# Mutations in a minibinder against a FeoC domain protein

The binder covered a mostly helical surface of the target, a bacterial HTH-type FeoC domain-containing transcriptional regulator. This surface combined polar and charged residues near the N-terminus with a later stretch bearing a tryptophan and several basic side chains.

Target sequence: MTPSELRDYLKQHHQASLADLAIHFNSDPQAVKAAMHTWIRKGMASETAASSGCAKGCCECKPENITVYRWLS

The starting design, a 79-residue minibinder, was: PSKKEMRQRIDSKMWYVNQQREKNPDKISPEMEKKLDELEDEAIYLLDVLDEVEDEEKRQKAFEKYQKHYEKVIAELNN

Predicted structure:
């Protein structure tokens, strides 16, 4: 998985969770997060923690499941 | 180098800069931050050139310009 592959994926899909990206690229979530820092720093993507509804209801509140990236184009 | 190889080399260089920002933030002065930011903008522009420009000679020249700029900035960062 590379920064340019992440850019291309998000440009096409507009939004993806950290978990979705890690699964799609068969990569460690921390590596994906590090690569996304370029795009976030450039204002081309955003990172949002979507955890407020997940904190109580299930065991799927892993950081990679609650972190969502959106391409701002 | 081929279009695929150029893209791979651009990605590797972008990754290295990300690593420096994360592991060695104190090493990066405000002046160096500006230089790294310019390199990142150039890399992003070059990715678009690889996707849109069919002329291989123009791709190669743009890639070589980026590579020279990267080497200069990284040498400065490591000194």
């Amino acid at each position: 998985m590379t920064p340019s592959e992440l850019r291309d994926y998000l440009k096409q899909h507009h939004q993806a969770s950290l978990a979705d990206l890690a699964i799609h690229f068969n990569s460690d979530p921390q590596a994906v997060k590090a690569a996304m820092h370029t795009w976030i720093r450039k204002g081309m993507a955003s990172e949002t923690a979507a955890s407020s509804g997940c904190a109580k209801g299930c065991c799927e509140c892993k950081p990679e499941n609650i972190t969502v990236y959106r391409w701002l184009s | 180098p081929s279009k695929k190889e150029m893209r791979q080399r651009i990605d590797s260089k972008m990754w290295y800069v990300n690593q420096q920002r994360e592991k060695n933030p104190d090493k990066i002065s405000p002046e160096m931050e500006k230089k790294l930011d310019e390199l990142e903008d150039e890399a992003i522009y070059l990715l678009d050139v690889l996707d849109e420009v069919e002329d291989e000679e123009k791709r190669q020249k743009a890639f070589e310009k980026y590579q020279k700029h990267y080497e200069k900035v990284i040498a400065e960062l490591n000194n």

Binder helix 1 reached from target T2, P3, S4 and D8 to H37, T38, W39 and R41. Helix 2 ran from target R41, K42 and M44 back to S4 and R7. All structures and binding effects here were computed, and experiments might show otherwise. Each variant was made from the best design so far and compared with it.

## L47F

L47F, in helix 2, was predicted to be tolerated. Leucine had rested against target S4 and R7, and the larger phenylalanine also reached target W39. Binder M14 meanwhile traded W39 for target P3, so the ring may have redistributed packing more than added to it. The starting design was retained.

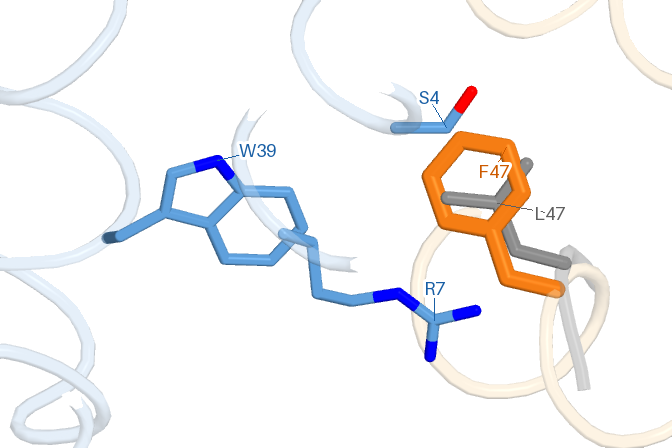
L47F is shown with target S4, R7 and W39, with the old side chain in gray, the new one in orange and target residues in blue. Only one of the repeated predictions is pictured each time, with dashes for its possible hydrogen bonds; a bond that most other predictions lack is treated as absent in the text.

## D37S

Affinity was expected to stay about the same with D37S, in helix 2. Serine preserved the hydrogen bond from this position's backbone to target K42 and added another to that lysine, while binder E22 lost its bond to target H37. The charge appeared dispensable, but the mutation was not kept.

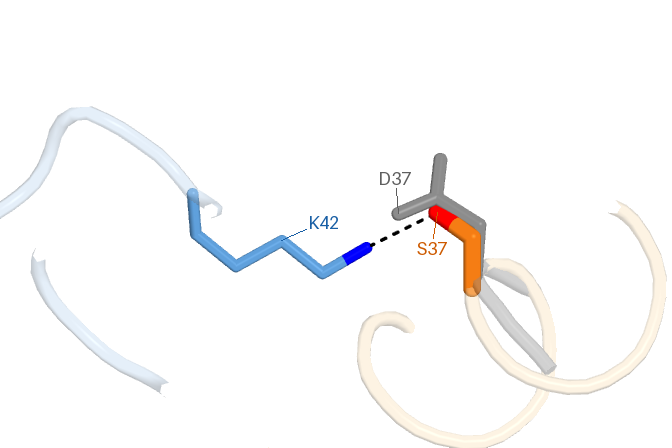
D37S is shown beside target K42.

## D41E

D41E, also in helix 2, was expected to reduce affinity and was discarded. Both acids formed a salt bridge with target K42, and the only loss was the distant hydrogen bond from binder R7 to target S4. The local contacts did not explain the result, though glutamate's extra flexibility may have carried a cost.

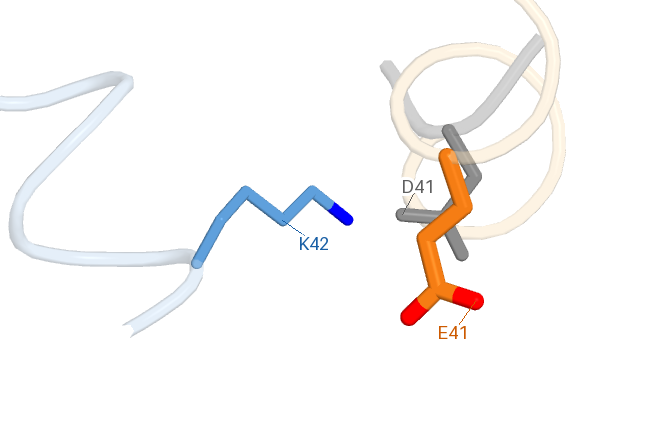
Target K42 is drawn next to D41E.

## W15M

In helix 1, W15M was predicted to be advantageous. Tryptophan had made no consistent contact with the target, whereas methionine settled against target P3. Binder M14 gained contact with target T38, and binder N18 hydrogen-bonded to the backbone of target A34, although binder E22 lost its bond to target H37. The slimmer, flexible side chain probably let the helix fit more snugly. This variant became the best design so far.

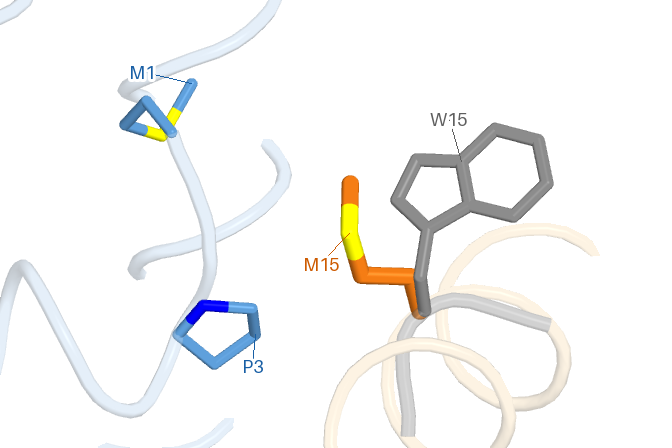
W15M appears with target M1 and P3.

## M14F

M14F, at the neighboring position, was predicted to be damaging and was dropped. Phenylalanine touched target P3, T38 and W39 just as methionine had, but binder E40 lost its salt bridge to target K42. A rigid ring may have fitted this hollow less comfortably.

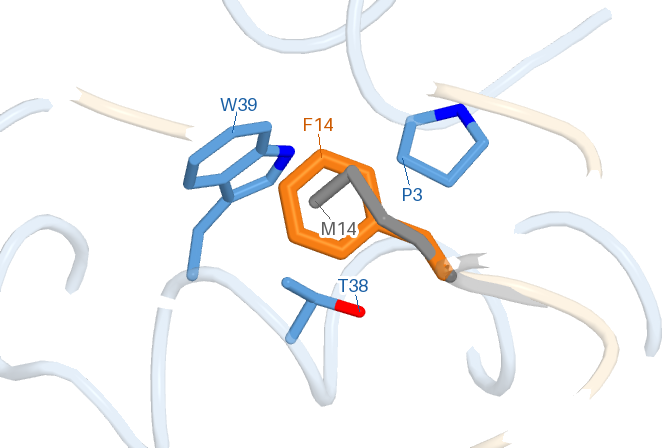
M14F is shown among target P3, T38 and W39.

## D11S

D11S, in helix 1, was expected to reduce affinity sharply. Aspartate had lain against target T2, P3 and S4, hydrogen-bonding to T2 and to both the side chain and backbone of S4. A carboxylate suits the start of a helix, where backbone NH groups lack partners, and short, neutral serine presumably could not replace it. The variant could not be placed reliably on the target, and D11 was retained.

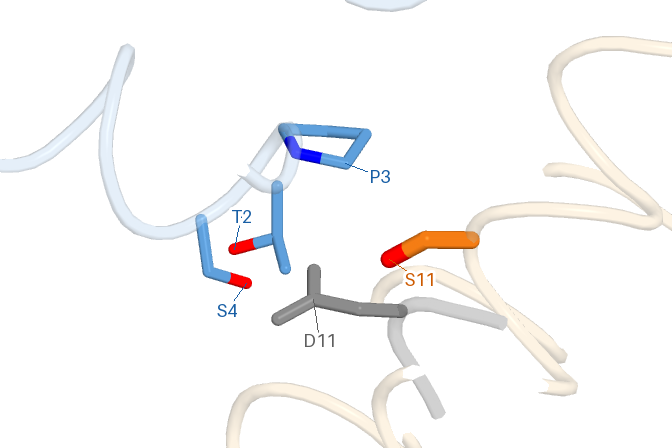
D11S is drawn with target T2, P3 and S4.

## D37T

Threonine in place of binder D37 was predicted to be damaging. The backbone hydrogen bond to target K42 gave way to a marginal contact. Binder E40 gained contact with target T38, but binder M14 lost target T38 and W39, and binder N18 lost target A34. Since serine had been tolerated, threonine's branching, which is awkward in helices, was a likelier cause than the missing charge. Aspartate was kept.

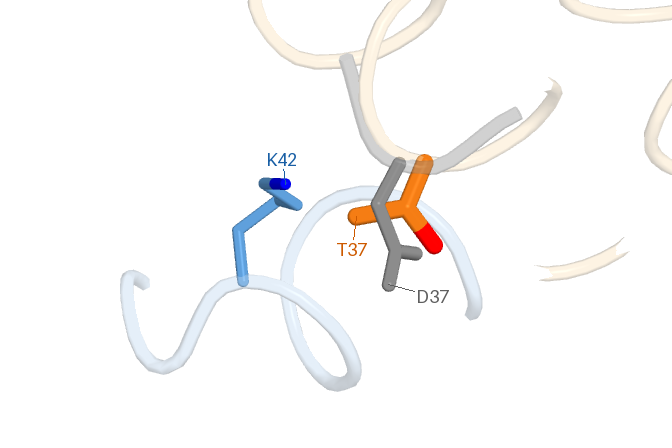
D37T is shown next to target K42.

## D41L

Lower affinity was expected for D41L, which was set aside. Leucine lay against target K42 but could not replace the salt bridge. Together with D41E, this suggested that both the charge and the short reach of aspartate mattered.

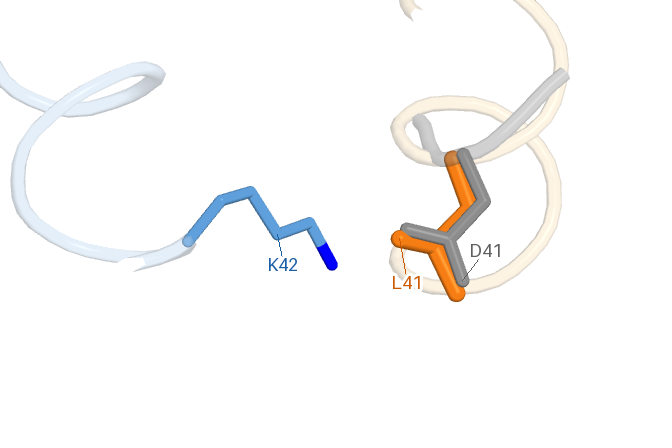
Target K42 is drawn beside D41L.

## D48S

D48S, in helix 2, was predicted to be severely damaging and was not kept. Aspartate had formed a salt bridge with target R7, which serine only grazed. Binder L47 also lost contact with target S4, and binder N18 lost its hydrogen bond to target R41, suggesting that the charge pair helped seat the wider interface.

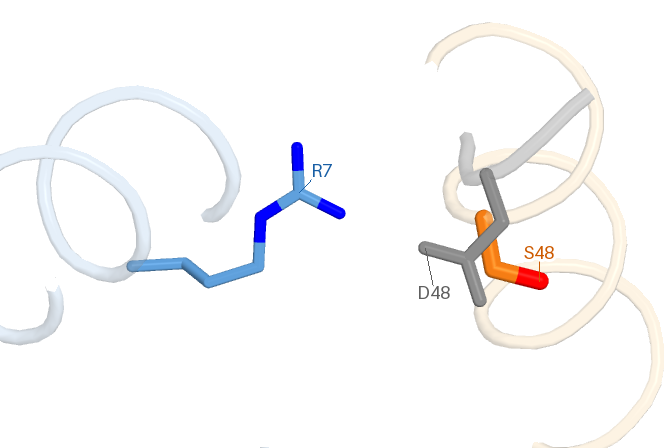
D48S appears with target R7.

## R21F

R21F, in helix 1, was expected to enhance affinity. Arginine had lain against target R41, placing like charges close together. Phenylalanine kept the contact without the repulsion, a plausible gain because aromatic rings pair well with arginine. Binder M15 also reached target A34 and A35, although binder E40 lost its salt bridge to target K42. W15M/R21F became the best design so far.

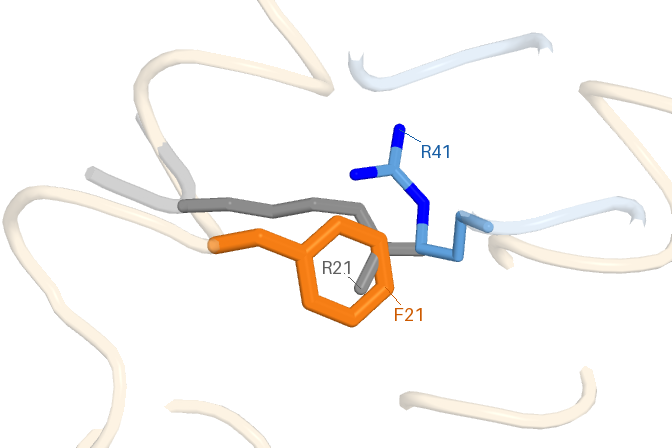
R21F is shown with target R41.

## R7K

The conservative helix 1 mutation R7K was predicted to be damaging. Lysine maintained the salt bridge with target D8 but lost the hydrogen bond to target S4, and binder M15 lost contact with target A34 and A35. Arginine, whose broad guanidinium group was probably better able to span S4 and D8, was retained.

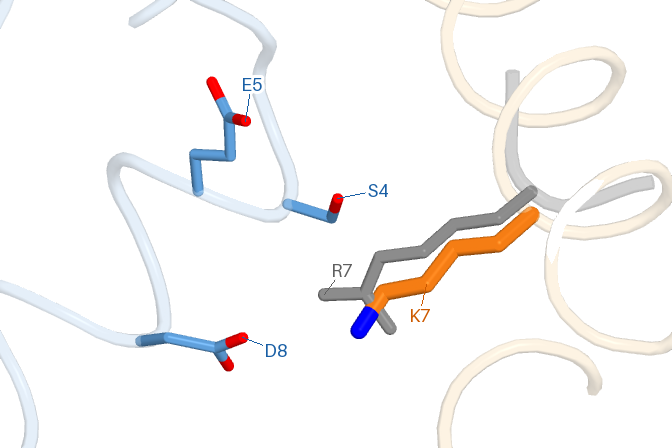
R7K is drawn with target S4, E5 and D8.

## N18D

Little change in affinity was expected from N18D, in helix 1. Asparagine had hydrogen-bonded to target T38, R41 and the A34 backbone. Aspartate exchanged these bonds for a salt bridge with R41 and still touched target H37. Binder E40 regained its bridge to target K42, while binder M14 and M15 lost some packing. Gains and losses apparently balanced, and the mutation was not adopted.

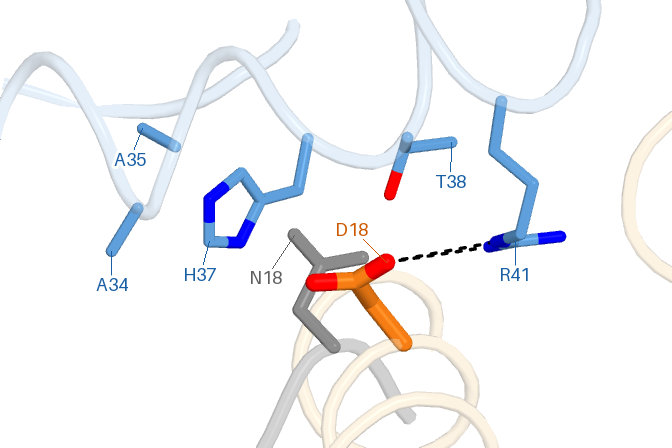
N18D is shown among target A34, A35, H37, T38 and R41.

## E40Y

E40Y, in helix 2, was predicted to be tolerated. Glutamate had formed a salt bridge with target R41 and touched target K42, whereas tyrosine lay across both and reached target T38. Binder E33 took over the bridge, and binder F21 reached target H37. However, binder R7 lost its bridge to target D8, and binder M14 lost target T38 and W39. The best design so far was unchanged.

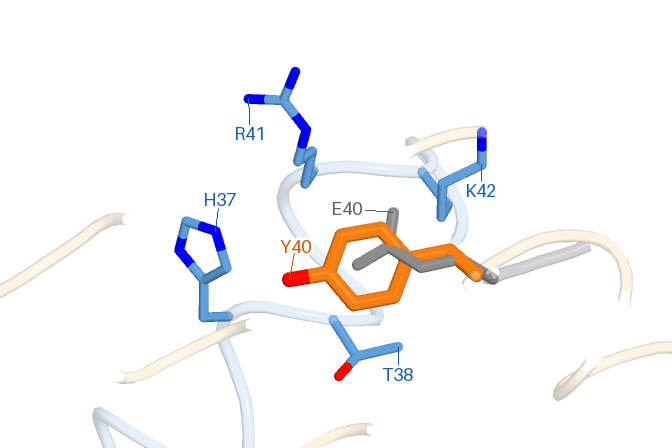
E40Y appears with target H37, T38, R41 and K42.

## E40F

Phenylalanine in place of binder E40 was expected to leave affinity about the same and was not carried forward. It covered the same target residues as tyrosine, suggesting that a ring could compensate for the lost salt bridge without a hydroxyl. Binder N18 switched a hydrogen bond from target R41 to H37, and binder D37 lost its bond to target K42.

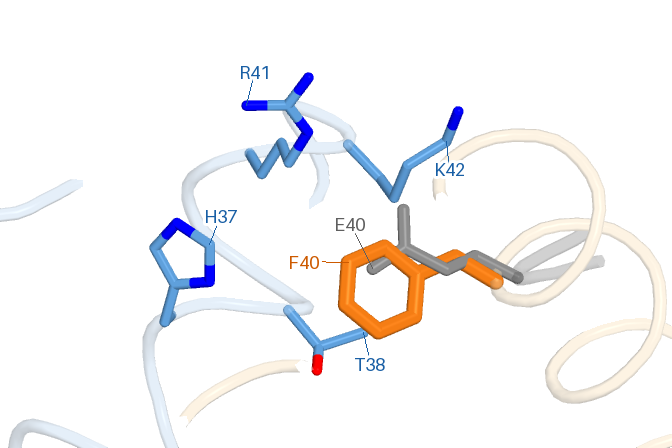
Target H37, T38, R41 and K42 are drawn around E40F.

## D48Y

D48Y was expected to reduce affinity, so aspartate was retained. Tyrosine gave up the salt bridge with target R7 and found no lasting contact, although binder E40 regained its bridge to target K42. As with serine, the missing charge was the likely cause.

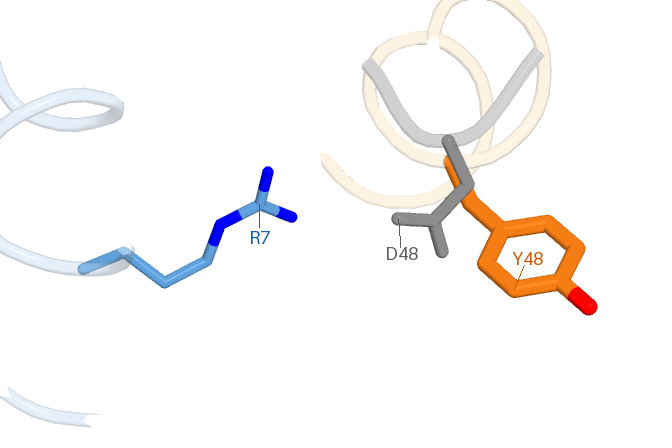
D48Y is shown beside target R7.

## M14I

M14I was predicted to be tolerated but was not adopted. Isoleucine kept contact with target P3 and T38 while losing W39, and binder E40 gained contact with T38. Taken with M14F, this suggested that a medium-sized aliphatic side chain mattered more here than touching W39.

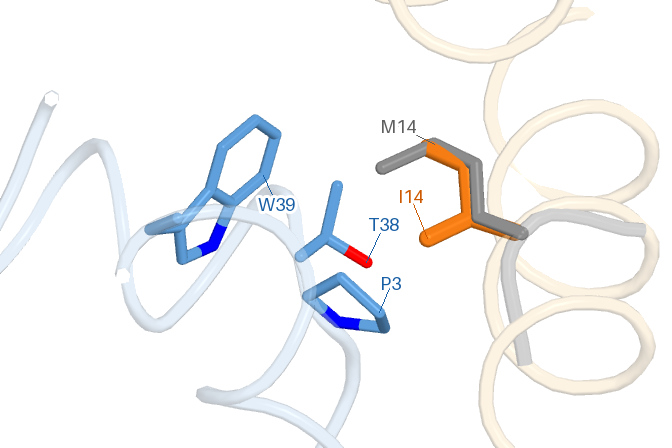
M14I is drawn with target P3, T38 and W39.

## E40N

E40N was predicted to be damaging and was discarded. Asparagine lost the salt bridge with target R41 and only brushed target T38 and K42. Binder E33 picked up the bridge, but binder N18 again switched from R41 to target H37. Asparagine offered neither glutamate's charge nor a ring's broad surface, which probably explained the decline.

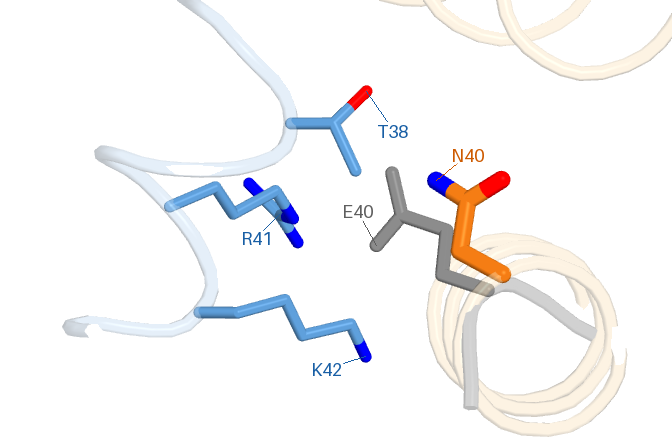
E40N appears with target T38, R41 and K42.

## The final design and the target's preferences

The best design overall, W15M/R21F, had a confidently modelled interface and was predicted to bind far better than the starting design.

Final sequence: PSKKEMRQRIDSKMMYVNQQFEKNPDKISPEMEKKLDELEDEAIYLLDVLDEVEDEEKRQKAFEKYQKHYEKVIAELNN

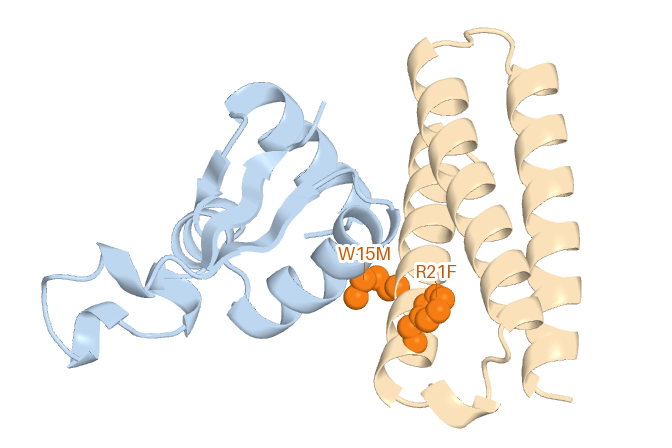
The final complex is shown with the target in pale blue, the binder in pale orange and the side chains of W15M and R21F as orange spheres.

The predictions favored aspartate at binder position 11 against target T2, P3 and S4, and at 48 against target R7. Serine at either position caused the largest predicted losses. They also favored arginine at binder position 7 for target S4 and D8, and aspartate at 41 for target K42. Even lysine and glutamate, respectively, were less suitable.

For packing, the predictions favored methionine or isoleucine at binder position 14, methionine at 15 near target P3, A34 and A35, and phenylalanine at 21 against target R41. Binder position 18 accepted asparagine or aspartate, 37 aspartate or serine, 40 glutamate or an aromatic ring, and 47 leucine or phenylalanine. Binder I44 and D51 also contacted the target but were not varied.

The predictions argued against phenylalanine at binder position 14, tryptophan at 15, arginine at 21, threonine at 37, asparagine at 40 and neutral replacements for the aspartates at 11, 41 and 48.